The binder in this story covers a broad surface on an NAD(P)-binding protein from Oscillatoriales: strands that offer backbone hydrogen bonds, and helices that present leucines and other greasy side chains. It is a 94-residue minibinder. Every structure and binding effect described here is computed, not measured.

Target: MVPSHTRIGIIGAGTSGAYLAILLIQQGFKVDLFEKAPYPRTDGCGILIVQEGMEALHQGNAQITQKIINSGDRVKLFEFRNLRGGVINSEHVTYEENEVPAMLVHRKAILEAILDDFPPECIHFNAELASIAQTDKSAIAHFKDGTKW

Starting binder: GRDVYILRSGDNIIILTNPTPEVAALVADLLGVADLLKRSSELEIEAVPPDDLDDPDDPDDDAPAVATEKKDGKKRYTFVFESPNGDRYYLRLR

Structure prediction before any mutation:
Amino acid sequence: MVPSHTRIGIIGAGTSGAYLAILLIQQGFKVDLFEKAPYPRTDGCGILIVQEGMEALHQGNAQITQKIINSGDRVKLFEFRNLRGGVINSEHVTYEENEVPAMLVHRKAILEAILDDFPPECIHFNAELASIAQTDKSAIAHFKDGTKW
Amino acid sequence: GRDVYILRSGDNIIILTNPTPEVAALVADLLGVADLLKRSSELEIEAVPPDDLDDPDDPDDDAPAVATEKKDGKKRYTFVFESPNGDRYYLRLR
Repeated sequence: MVPSHTRIGIIGAGTSGAYLAILLIQQGFKVDLFEKAPYPRTDGCGILIVQEGMEALHQGNAQITQKIINSGDRVKLFEFRNLRGGVINSEHVTYEENEVPAMLVHRKAILEAILDDFPPECIHFNAELASIAQTDKSAIAHFKDGTKW
Repeated sequence: GRDVYILRSGDNIIILTNPTPEVAALVADLLGVADLLKRSSELEIEAVPPDDLDDPDDPDDDAPAVATEKKDGKKRYTFVFESPNGDRYYLRLR
């Protein structure tokens, strides 16, 4: 159990910030996640997550990782080509039944998987950071609407 | 609180108040895991239709870039990925 005095504020609710928030909430921390946009940012393109990365995500949160796996495409082929389009190296990938696969997945699907079970009281939209007032012993995050954290 | 730690990773700022050194280290470790979800600015993923390769000798430029090339000092790679449904995706490093 972590100390109850620790407060964690995370600026930015993209895939990385949201996932960090979930991992810290799992550890028992009080976490506030801030996003300047009025709703989750789901624009973007696909992301390649290699098998080592997917395994690390799975160790962090297996349920979210399974949602990501269900929402994307397992990588079946890795193929390297030269500038003329000729194949330098090609490898088909197969996965054992219990293996965490390499994935091609859209950023929207990742963020939705993370936010699906996110505690709604811990995420704050329309919260653009203006400044941080810091001393050796304290910090205050100032948001552009005049609120403080 | 006595201590404030601020961690920065790309556009993310993480503010910790009153952490023990153990807590600060844990947060840094978990940030490393979460950062696996950041999109690389050098990666693009495009779906390419199967029959879109009818012109073999485009004289302009843009042959698919898969190999290391040093003439302009930049490396270009094209990765081909195939899903279980047979769809192919091309990932180009810039």

Each design mutates the best binder so far, called the reference. Mutations carry forward only when a design becomes the new reference.

## Design 1: positions 11, 12 and 63

The mutations are D to K at position 11, N to H at 12 and A to M at 63. In binder strand 2, N12 hydrogen-bonds to the backbone of target I11 and G12. Of the loop residues, D11 grazes target I11 and A63 has no lasting contact.

The variant shows far poorer predicted binding, with no reliable placement on the target. Losing the asparagine's bonds is a plausible cause, though the three changes cannot be separated.

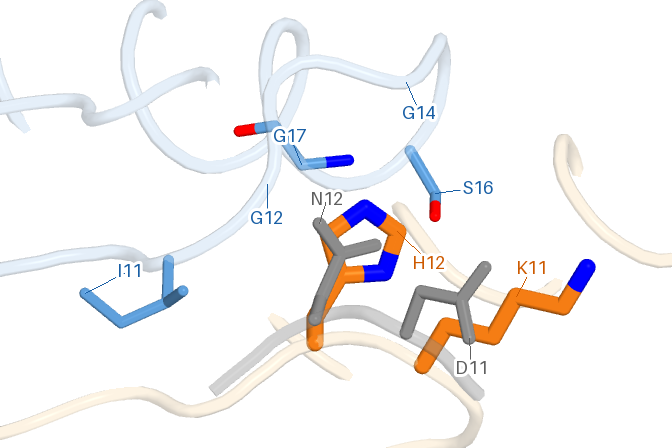
N to H at 12 and D to K at 11 near target I11 and G12, with old side chains gray, new ones orange and target residues blue. Each close-up shows one of several predicted models, with close polar atoms joined by dashes; the text follows the consensus of the predictions, so the two can differ.

## Design 2: positions 34, 35 and 65

Next come A to L at position 34, D to S at 35 and A to L at 65. In the binder's helix, A34 nestles against target S16, Y19 and L20, and D35 hydrogen-bonds to S16. Loop residue A65 brushes target R81.

Modelled with the target, this variant seems a weaker binder, and its placement is uncertain. Crowding at 34 or a lost bond at 35 could be responsible.

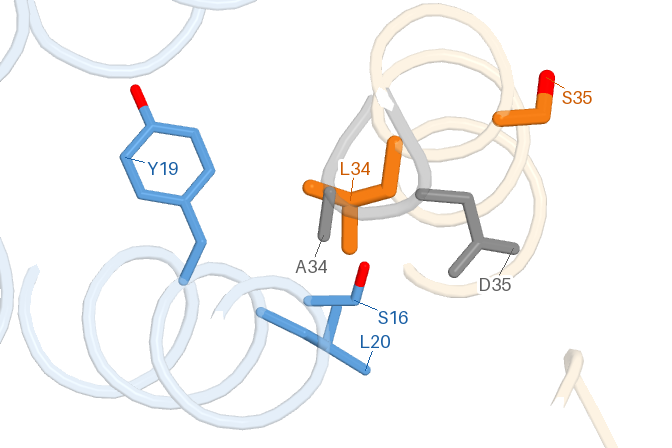
A to L at 34 and D to S at 35, beside target S16, Y19 and L20.

## Design 3: position 79

F to V at position 79 shrinks a strand 4 residue resting on target F80. Predicted binding is on par with the reference. Valine touches target F78 and F80, perhaps offsetting packing lost elsewhere.

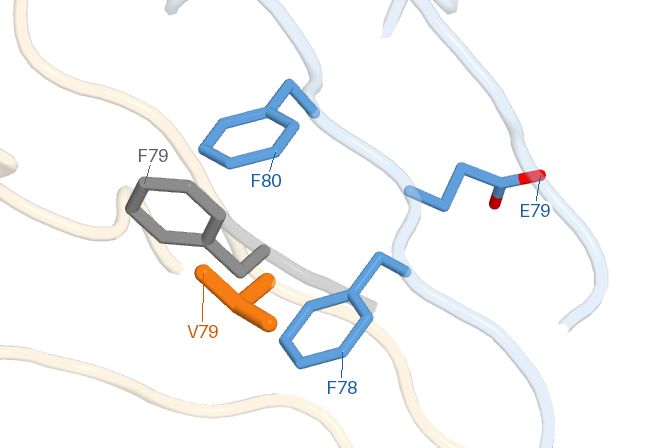
F to V at 79, beside target F78, E79 and F80.

## Design 4: positions 17, 69 and 92

This design combines T to N at position 17, E to F at 69 and R to I at 92. In strand 2, T17 pairs backbones with target R7 and also bonds to it through its side chain. The other two sit in loops without steady target contact.

The computed consequence for binding is a gain, making this the new reference. N17 keeps the pairing while its side chain bonds to the backbone of target A139. Bridging two target strands may help, but F69 and I92, though still out of contact, could also contribute.

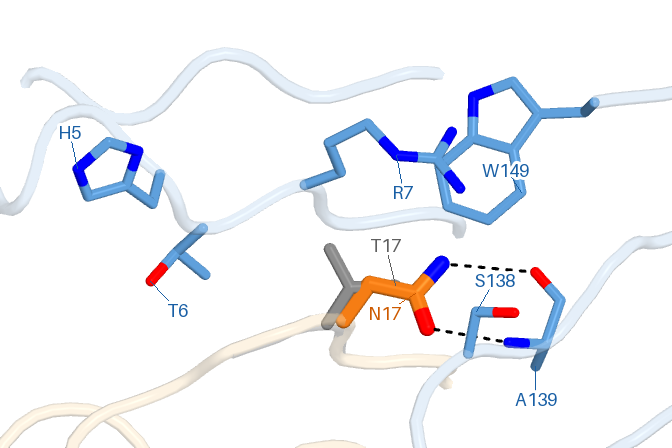
T to N at 17, near target R7, S138 and A139.

## Design 5: position 37

L to V at position 37 shortens a helix residue lying against target T15, Y19 and L57. Swap it in and the binder is predicted to end up far stronger, becoming the reference.

V37 touches target Y19, A56 and L57, and binder L43 gains a backbone bond to target L48. The smaller side chain probably lets this stretch settle more snugly.

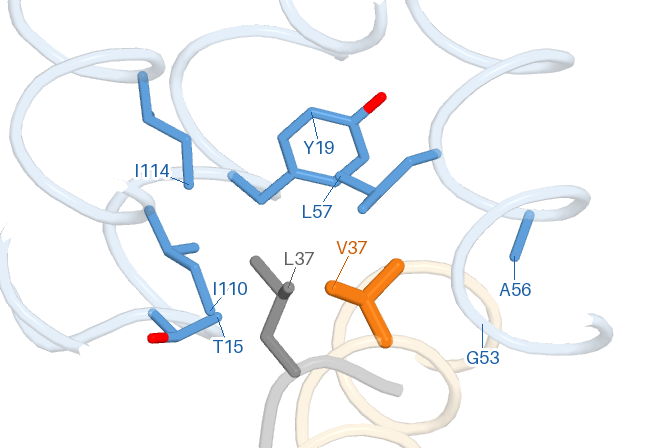
L to V at 37, among target T15, Y19, A56 and L57.

## Design 6: position 40

The mutation is S to G at position 40, in the helix. The serine shares a backbone bond with target V50 and also bonds to the backbone of target G53.

This variant shows much poorer computed binding. Glycine only skims target L48, I49 and V50, and both bonds disappear. The missing hydroxyl and extra flexibility likely loosen this anchor.

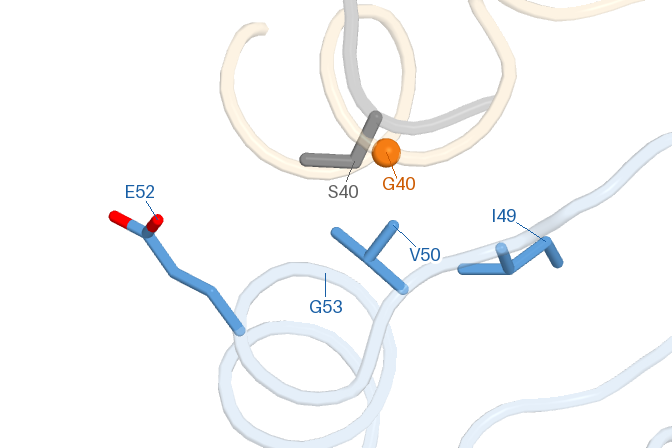
S to G at 40, near target I49, V50 and G53.

## Design 7: position 43

L to Y at position 43 alters a loop residue that touches target L48 and bonds to its backbone. In the modelled complex, the variant appears a stronger binder, and it becomes the reference.

Tyrosine keeps both interactions and also reaches target V50, so its ring presumably covers more hydrophobic surface.

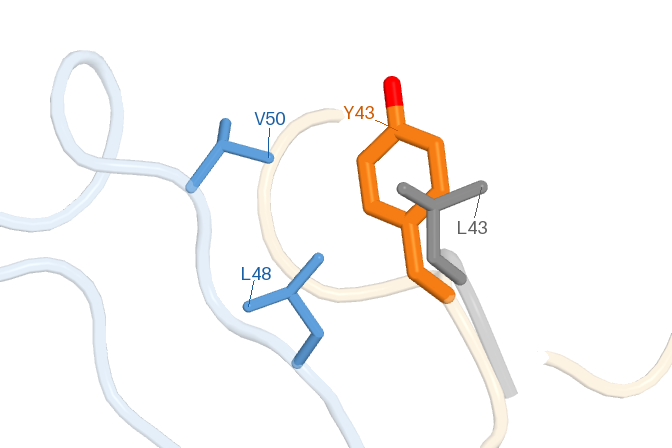
L to Y at 43, with target L48 and V50.

## Design 8: position 12

N to Y at position 12 replaces the amide that bonds to the backbone of target I11 and G12. Predicted binding is far worse than the reference's.

The ring lies against target I10, S16, G17 and L20, but the hydrogen bonds vanish, and binder I14, V27 and A34 each lose some packing. Together with design 1, this suggests that the site suits a small polar group better than a ring.

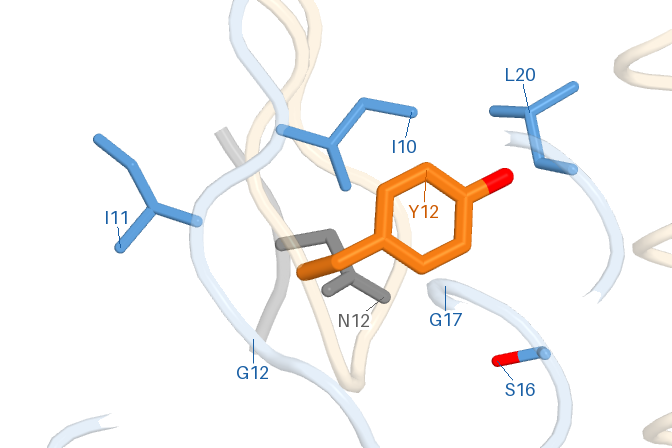
N to Y at 12, among target I10, I11, G12, S16 and L20.

## Design 9: position 4

V to S at position 4 puts a hydroxyl in strand 1, where valine touches target Q134 and S138. The change makes no real difference to predicted binding. Serine still meets S138 and now hydrogen-bonds to Q134, apparently an even trade.

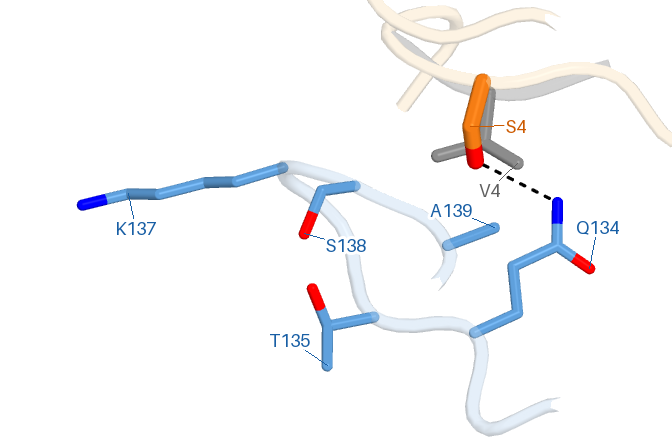
V to S at 4, near target Q134 and S138.

## Design 10: position 15

I to L at position 15 reshapes a strand 2 residue that pairs with target G9 and leans on I132 and W149. With leucine swapped in, the binder is expected to bind much like the reference.

Those contacts survive, joined by target A139 and A141. Binder D3 and V4 lose theirs, which may cancel any benefit.

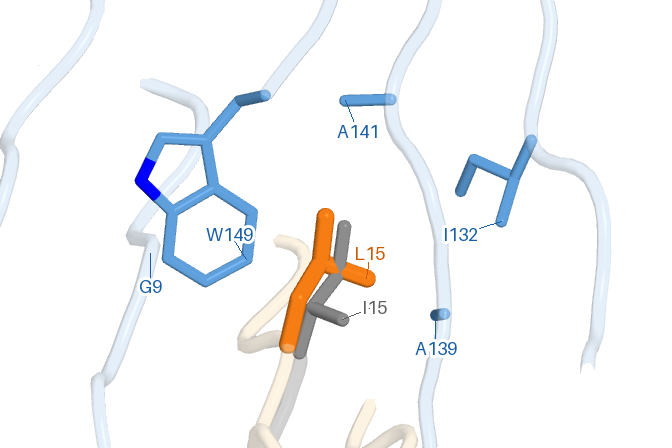
I to L at 15, among target G9, I132, A139, A141 and W149.

## Design 11: position 72

D to S at position 72 removes a charge from a loop site away from the target. The variant shows essentially unchanged predicted binding, consistent with serine making no contact either.

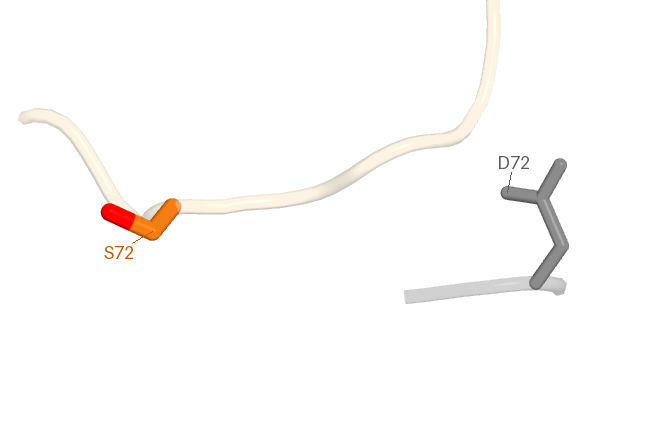
D to S at 72, with the old binder laid onto the new pose and no target residue close enough to draw.

## Design 12: positions 27, 71 and 94

Here V to A at position 27 joins K to R at 71 and R to N at 94. Helix residue V27 presses on target L24, while the two loop residues have no steady contact.

Modelled in complex, this looks a far weaker binder. Alanine scarcely reaches target L20 and L24, and the loop positions stay out of contact. A gap in the hydrophobic packing is the likeliest explanation, though this design does not isolate it.

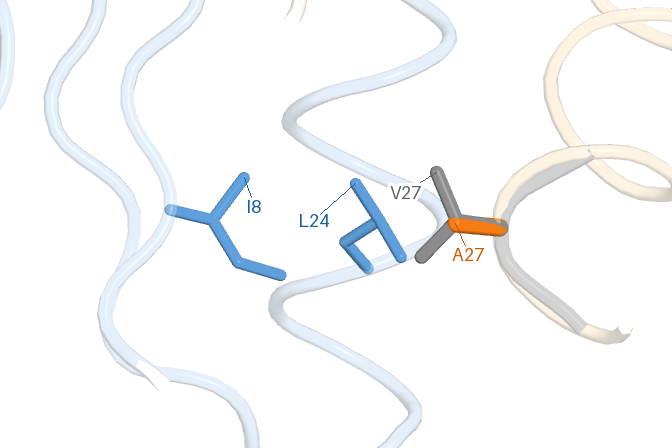
V to A at 27, near target I8 and L24.

## Design 13: position 33

V to L at position 33 lengthens a helix residue touching target L23. Computed binding is level with the reference. Leucine meets target A56 and Q59 instead, while binder T78 and E82 lose backbone bonds. The contacts do not explain why this comes out even.

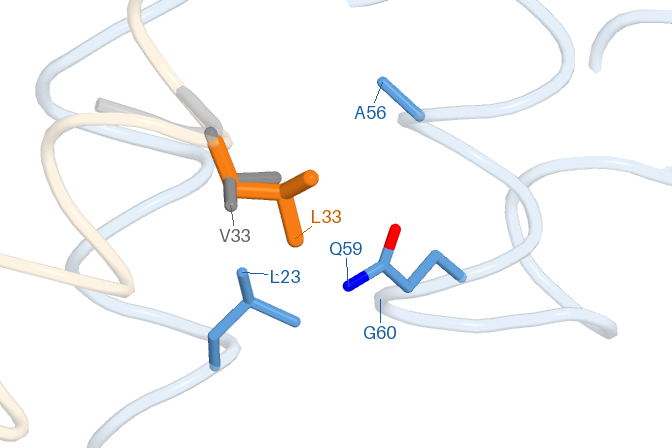
V to L at 33, with target L23, A56 and Q59.

## Design 14: position 71

K to R at position 71, a loop site off the interface, now appears alone. The predicted effect on complex formation is negligible, and arginine also makes no steady contact. That points to position 27, or possibly 94, for the loss in design 12.

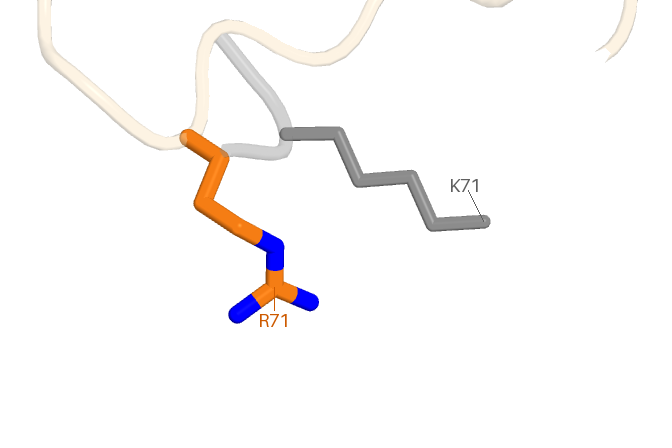
K to R at 71, with no target residue close enough to draw.

## Design 15: positions 45, 67 and 70

The mutations are I to V at position 45, A to R at 67 and K to A at 70. In strand 3, I45 pairs with target G46 and touches I47 and L104. The others are loop residues without lasting contacts.

Swap in all three and modelled binding stays about the same. Valine, also a branched, strand-friendly residue, keeps the same partners, and the loop sites gain none.

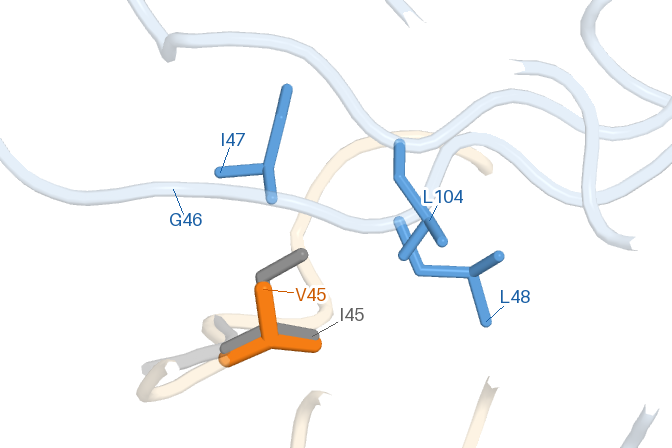
I to V at 45, beside target G46, I47 and L104.

## Design 16: position 40

S to Y at position 40 enlarges the helix residue whose backbone bonds to target V50. The variant shows poorer predicted binding.

Tyrosine keeps that bond and contacts target V50, E52 and G53, but the binder shifts and its V33 and L36 lose packing. Where glycine seems too flexible, tyrosine is probably too bulky.

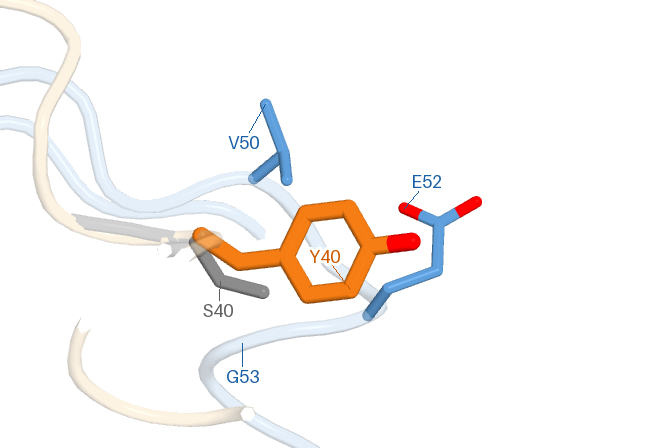
S to Y at 40, beside target V50, E52 and G53.

## What the target wants

The best binder is design 7, predicted to bind far better than the start, with a confidently modelled interface. It carries N17, F69 and I92 from design 4, V37 from design 5, and its own Y43.

Final binder: GRDVYILRSGDNIIILNNPTPEVAALVADLLGVADLVKRSSEYEIEAVPPDDLDDPDDPDDDAPAVATFKKDGKKRYTFVFESPNGDRYYLILR

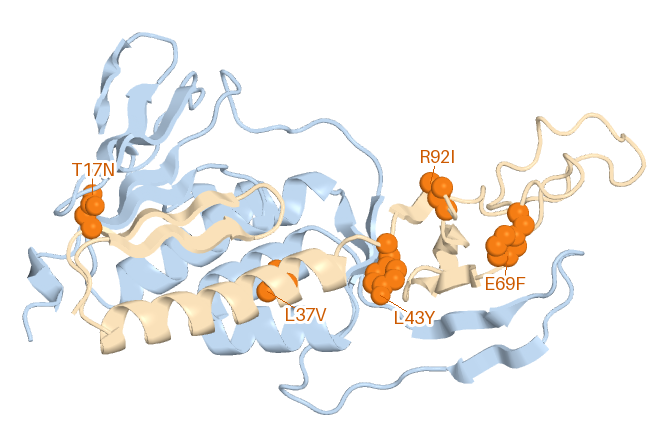
The final complex, with the target pale blue, the binder pale orange and side chains that differ from the start as orange spheres.

The predictions favor a binder that pairs its backbone with the target's strands, here through positions 13, 15, 17, 43, 45, 80 and 82. They also favor fitted hydrophobic side chains: a compact valine at 37 against target Y19, A56 and L57, a tyrosine at 43 over target L48 and V50, and probably more than alanine at 27. Small polar residues suit positions 12 and 40, and asparagine may help at 17.

Binder positions 4, 15, 33, 45 and 79 tolerate the substitutions tried, as do loop positions 71 and 72. The models argue against rings at 12, against glycine or tyrosine at 40 and, less certainly, against changing A34 and D35 together.